# Nanobody substitutions against a bacterial DUF559 domain-containing protein

A tyrosine on a short loop between helices is the most distinctive residue of this site on a bacterial DUF559 domain-containing protein. All three complementarity-determining regions (CDRs) of the starting nanobody converge on it.

Target sequence: MKENKSITKTKKSRQTAAKQPVRDVFTVICKTDLKVECVKEFKFHPVRKWRFDYAIPEHKIALEVEGGVWTGGRHTSPKGFLGDIEKYNTATLMGWRVFRTTPDDLYKKKTLDLIKTAISG

Starting nanobody (VHH): QVQLQESGGGLVQAGGSLRLSCAASGYTSSIIVYAWYRQAPGKEREFVAAINSEDVTFYADSVKGRFTISRDNAKNTVYLQMNSLKPEDTAVYYCAALGTRRGLLQTYWGQGTQVTVSS

Folding the sequences together gives this model.
């Protein structure tokens, strides 16, 4: 997210007292609790504009946060769906382990434990 | 949709304690994480502590062992107990809440409360 949300923040540079850069809570938790560097919006391909929502590059771990699940998040575009297939197959070929979560689950113990397990293996 | 109001800041001598409170109102059932951040003059806003919906807590290394985050769900209030305060803890402390709306994660901020630790 970055730019123009509620009070303080978002896409451009015009912001309030909560102005950037504010360290994303998930990346901070990775550093403090899991002792790994986590990068938000990580560009994993040298040419294509593909990014993971979060990545722990040292371990080739990616985490995608799937928004819009309960809004009927059907594939509304065949091109978007097909593009996601290519992105994730390519990530797999490059050695990435891509995990999925939802916004509601992102900070729950089950997600953190999943990442912790992946780091160990 | 969510409003946050901090209280409890003030002036305290080094070695002392303060307890900050953050009262949440509005659609608080959507909140999945409460966090405290702080910003000293001339510095970037930095993470202090967080607590998730399962009461699991997280702390910055600089405050671990001295600060305790907690919450009271009945009062929709999150607390930061700050012990063994140092002049380096002087900052405006901000409450943040991360909530979901329509499948998207949004961050809400309070207006901040000043904590000043004198030597």

All structures and binding effects described here are inferred by computation, not observed in experiments. Numbering runs sequentially along each chain, without an antibody scheme.

That tyrosine, target Y107, meets binder I32, V33 and L98, while binder N52 hydrogen-bonds to its backbone. A second stretch of the target, from V22 to D33, lies against the binder's framework and F58 of CDR2. Each trial is compared with the parent sequence, meaning the best design up to that point.

## Trial 1: S53T

With S53T in CDR2, predicted binding is essentially unchanged. Serine only grazes target K108, and threonine does the same despite its extra methyl group. Elsewhere, binder L105 comes to rest on target P103, with no evident benefit. The parent sequence keeps serine.

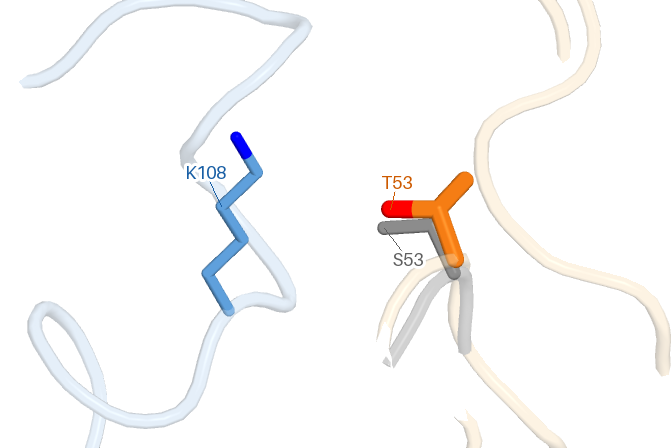
S53T is shown beside target K108, with the old side chain in gray, the new one in orange and target residues in blue. Only one of the repeated predictions is pictured each time, with dashes for its possible hydrogen bonds; only those that persist from model to model count as bonds in the text.

## Trial 2: F58N

F58N in CDR2 is expected to reduce affinity sharply. Phenylalanine lies against target I29, D33 and L112, bridging two helices, whereas the asparagine variant cannot be placed reliably on the target. A small polar amide is probably a poor replacement for a ring that covers isoleucine and leucine side chains. F58 stays.

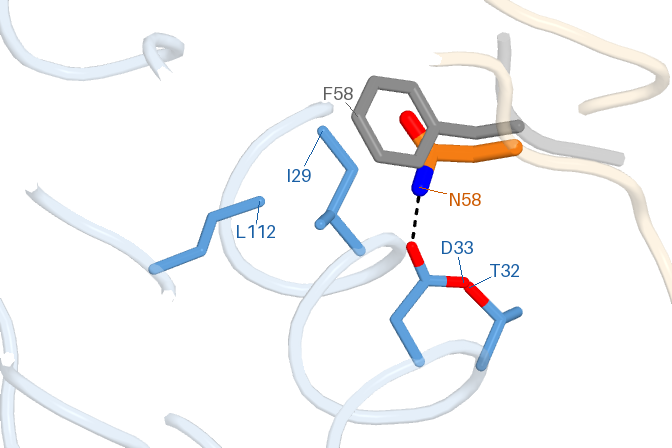
F58N is shown with target I29, T32, D33 and L112.

## Trial 3: G103I

Computed binding goes down with G103I in CDR3. The glycine backbone hydrogen-bonds to the backbone of target G68. Isoleucine gives up that bond and leans on target G67, while binder L98 loses contact with target V25. A branched side chain may restrict the shapes this loop can adopt, disturbing its fit a few residues away. Glycine is retained.

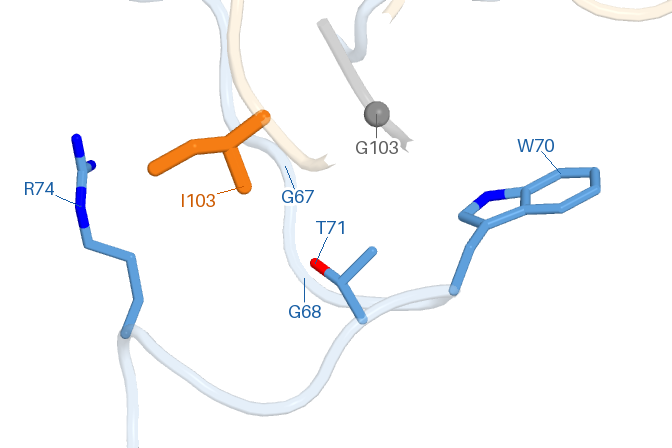
G103I is shown with target G67, G68, W70, T71 and R74.

## Trial 4: I32V

I32V in CDR1 is expected to enhance affinity. Isoleucine touches target D104 and Y107; valine, one carbon smaller, keeps only Y107. Binder L105 also gains contact with target P103, although that happened with S53T to no advantage. The contacts therefore leave the gain partly unexplained, but withdrawing a nonpolar group from the charged aspartate may help. I32V joins the parent sequence.

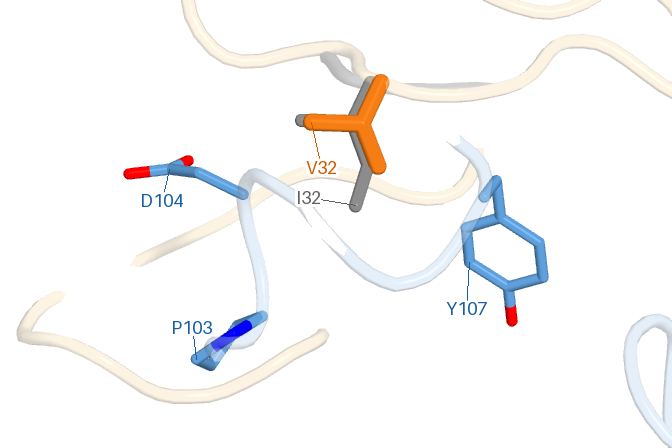
I32V is shown with target P103, D104 and Y107.

## Trial 5: A50L

The CDR2 substitution A50L underperforms badly in silico. Alanine just brushes target V25, while leucine reaches target I29. An added hydrophobic contact looks attractive, but binder F58 already occupies part of that surface, and the larger side chain may crowd the interface. The parent sequence keeps alanine.

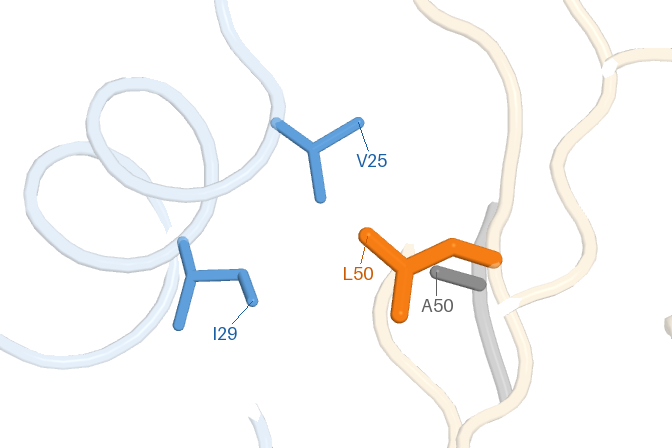
A50L is shown with target V25 and I29.

## Trial 6: L105W

Predicted binding is greatly reduced by L105W in CDR3. In the parent sequence, leucine rests on target P103 and Y107. Tryptophan keeps both and adds target L106, but binder T100 loses its packing and its hydrogen bond with target D104. Accommodating the bulky indole seems to pull another part of CDR3 off the target. The substitution is dropped.

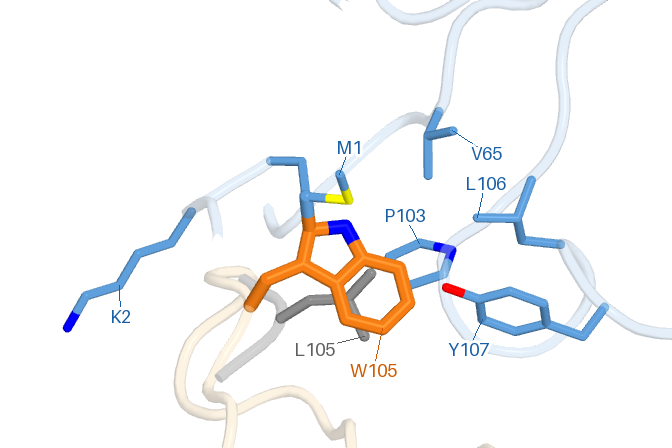
L105W is shown with target M1, K2, V65, P103, L106 and Y107, with the old binder superimposed on the new pose.

## Trial 7: V32P

V32P in CDR1 is expected to give a much weaker binder. Valine sits firmly against target Y107, whereas proline only skims target P103, D104 and Y107. Binder T100 also stops packing against target D104. Proline constrains the backbone and lacks an amide hydrogen, so it may reshape CDR1 as well as loosening contact with the tyrosine. V32 remains.

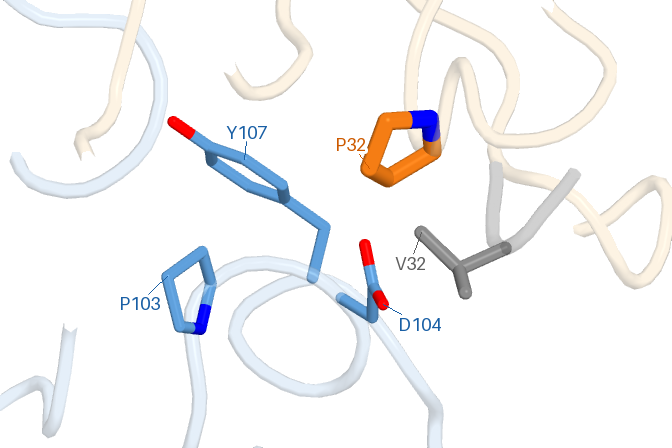
V32P is shown with target P103, D104 and Y107.

## Trial 8: E54Y

Computed binding goes down steeply with E54Y in CDR2. Glutamate lies along target K108 and hydrogen-bonds to the backbone of target K109. No dependable bound arrangement emerges for the tyrosine variant. A carboxylate plausibly suits this spot because it can accept a backbone hydrogen bond while complementing the neighboring lysines, a combination that a neutral ring cannot offer. E54 is kept.

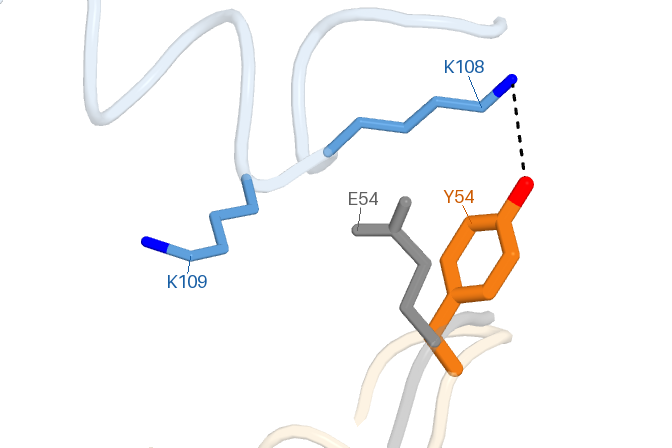
E54Y is shown with target K108 and K109.

## Trial 9: R102Q

R102Q in CDR3 leaves predicted binding about the same. Arginine has no persistent partner on the target, and glutamine makes only glancing contact with target G68 and T71. The positive charge appears to matter little at this peripheral position. The parent sequence is unchanged.

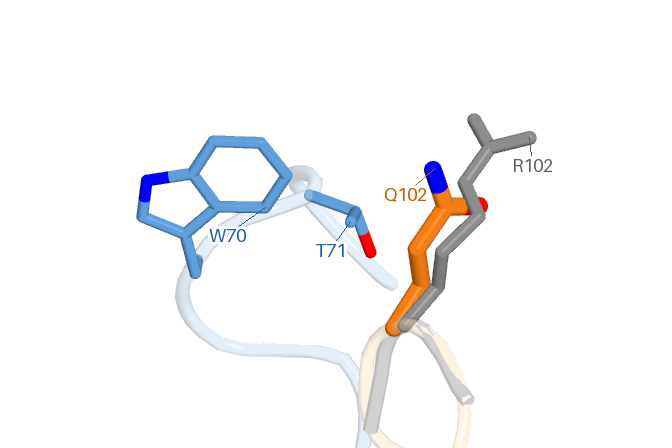
R102Q is shown with target W70 and T71.

## Trial 10: V33W/G103N

Together, V33W in CDR1 and G103N in CDR3 are expected to reduce affinity severely. In the parent sequence, V33 presses against target Y107, and G103 now only brushes target G67, G68 and P103. The double variant has no reliably modelled position on the target. Tryptophan may be too large beside the tyrosine, and losing glycine may again hinder CDR3, but the two effects cannot be separated. Neither substitution is carried forward.

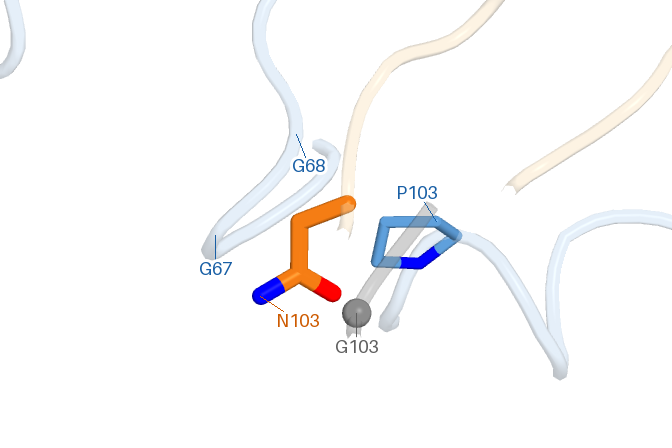
G103N is shown with target G67, G68 and P103.

## Trial 11: V56I/T100V

Together, V56I in CDR2 and T100V in CDR3 improve predicted binding. V56 has no stable contact, while the longer isoleucine reaches target K109, probably along the nonpolar part of the lysine. At binder position 100, valine preserves threonine's packing against target P103 and D104 but cannot make its hydrogen bond to D104.

That bond is thus dispensable in this combination, perhaps because a hydroxyl must give up bonds to water in order to form it. Either substitution, or both, could account for the gain. Both enter the parent sequence.

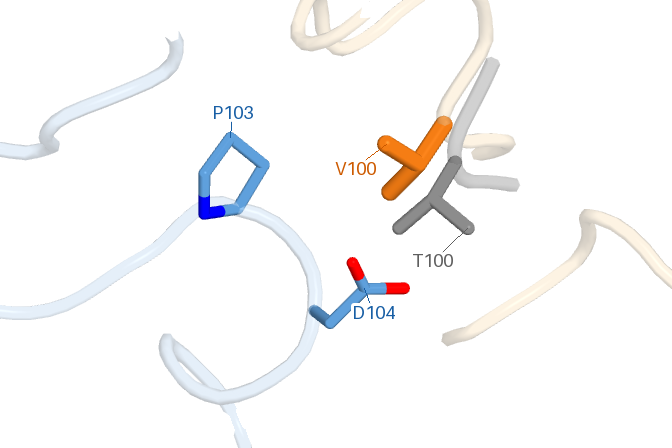
T100V is shown with target P103 and D104.

## Trial 12: L98V

L98V in CDR3 outperforms the parent sequence in silico. Valine touches target V25 and Y107 just as leucine does, so the differences lie elsewhere. Binder V33 gains target V25, framework F47 gains target T32, and binder L105 lets go of target Y107. The shorter side chain may allow the nanobody to settle closer to the helix carrying V25 and T32. L98V is carried forward.

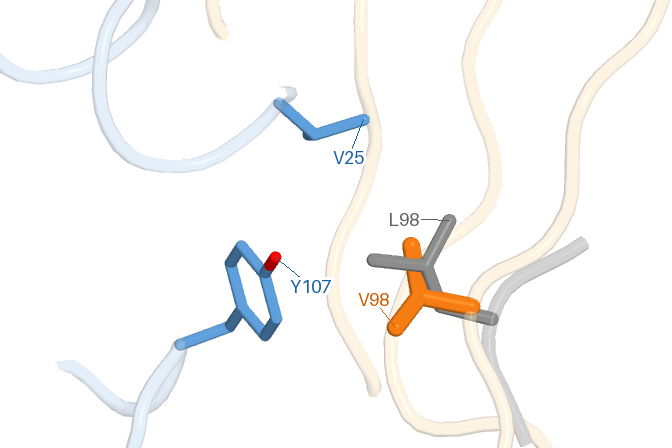
L98V is shown with target V25 and Y107.

## Trial 13: L105N

Computed binding holds roughly level with L105N in CDR3. Leucine and asparagine both rest against target P103. They are similar in shape but very different in polarity, which suggests that this contact depends little on hydrophobic burial. Leucine stays in the parent sequence.

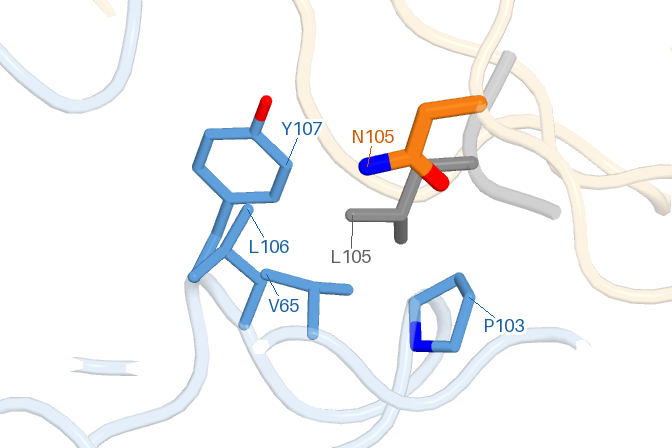
L105N is shown with target V65, P103, L106 and Y107.

## Trial 14: L105M

The L105M variant is expected to bind about as well as the parent sequence. Methionine maintains leucine's contact with target P103 and extends to target L106. Tryptophan reached L106 too, in an earlier background, so touching that residue brings no apparent reward. Flexible methionine presumably fits where the large, rigid ring is disruptive. L105M is not adopted.

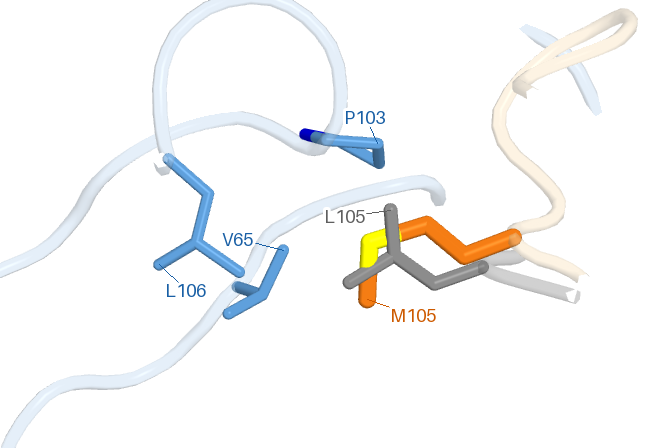
L105M is shown with target V65, P103 and L106.

## Trial 15: N52Q/I56E

Predicted binding is reduced by N52Q/I56E, both in CDR2. Asparagine packs against target Y107 and hydrogen-bonds to its backbone; glutamine, one methylene longer, keeps the packing and loses the bond. Glutamate at binder position 56 touches target K109 as isoleucine does, but no salt bridge appears despite the opposite charges. The lost bond is a plausible cause, although replacing a nonpolar contact with a charged group could also contribute. N52 and I56 are retained.

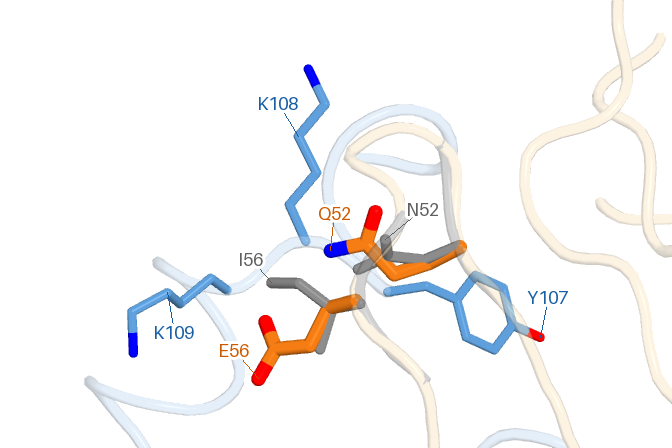
N52Q/I56E is shown with target Y107, K108 and K109.

## Trial 16: Q106E

Q106E in CDR3 performs much like the parent sequence in silico. Glutamine has no lasting target contact, whereas glutamate lies against target K9 and forms a salt bridge with it. Surface ion pairs often yield little because both charges are already well solvated, which may be the case here. The parent sequence keeps glutamine.

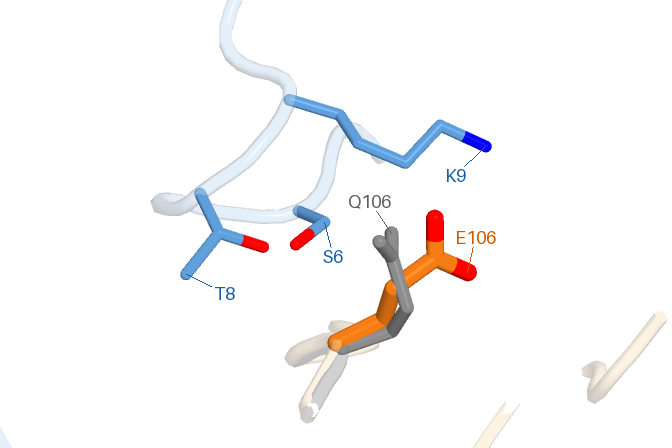
Q106E is shown with target S6, T8 and K9, with the old binder superimposed on the new pose.

## Trial 17: L105I

With L105I in CDR3, predicted binding is practically unchanged. Isoleucine meets target P103 as leucine does, and binder V33 loses its contact with target V25 at no clear cost. Like asparagine and methionine, isoleucine fits the view that this position accepts varied side chains of moderate size. Leucine is kept.

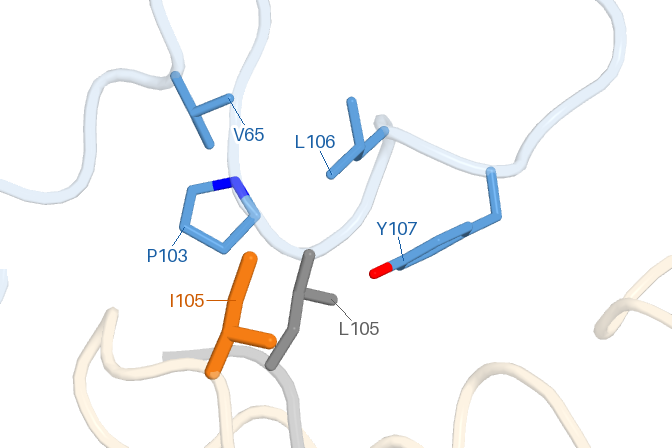
L105I is shown with target V65, P103, L106 and Y107.

## I32V/V56I/L98V/T100V

The best design overall is the parent sequence established in trial 12, carrying I32V/V56I/L98V/T100V. It is expected to be a much stronger binder than the starting nanobody, and its interface is modelled with confidence.

Final sequence: QVQLQESGGGLVQAGGSLRLSCAASGYTSSIVVYAWYRQAPGKEREFVAAINSEDITFYADSVKGRFTISRDNAKNTVYLQMNSLKPEDTAVYYCAAVGVRRGLLQTYWGQGTQVTVSS

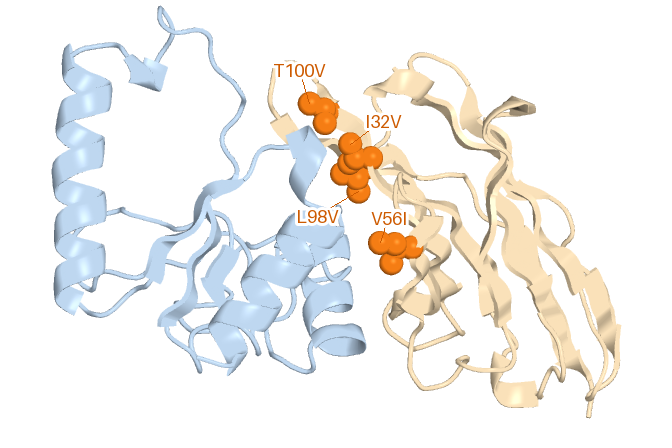
The whole final complex is shown with the target in pale blue, the binder in pale orange and the side chains that differ from the start as orange spheres.

## What this target wants from a binder

The predictions favor compact nonpolar side chains around target Y107 and V25. Valines at binder positions 32, 33 and 98 serve this area, and shortening either 32 or 98 to valine improves computed binding on its own. Isoleucine at 56, against target K109, and valine at 100, against target P103 and D104, are favored as a pair.

In CDR2, the models favor keeping the aromatic F58 across target I29, D33 and L112, along with N52 and E54, whose polar groups reach the backbone of target Y107 and K109 respectively. The evidence for N52 comes only from a double substitution. Binder framework residues Y37, R45, F47 and W109 cover target V22, V25, V28 and T32, with Y37 also bonding to the target backbone, and binder D61 forms a salt bridge with target K35. These framework positions remain untested.

The predictions argue against leucine at binder position 50, tryptophan at 105, proline at 32, tyrosine at 54 and asparagine at 58. Glycine is the safer choice at 103, and tryptophan at 33 is suspect, though never tried alone. The changes tried at 53, 102 and 106, and medium-sized residues at 105, make little difference. Extra contacts alone are a poor guide here: predicted affinity responds best to small adjustments in fit that preserve CDR2's hydrogen bonds to the target backbone.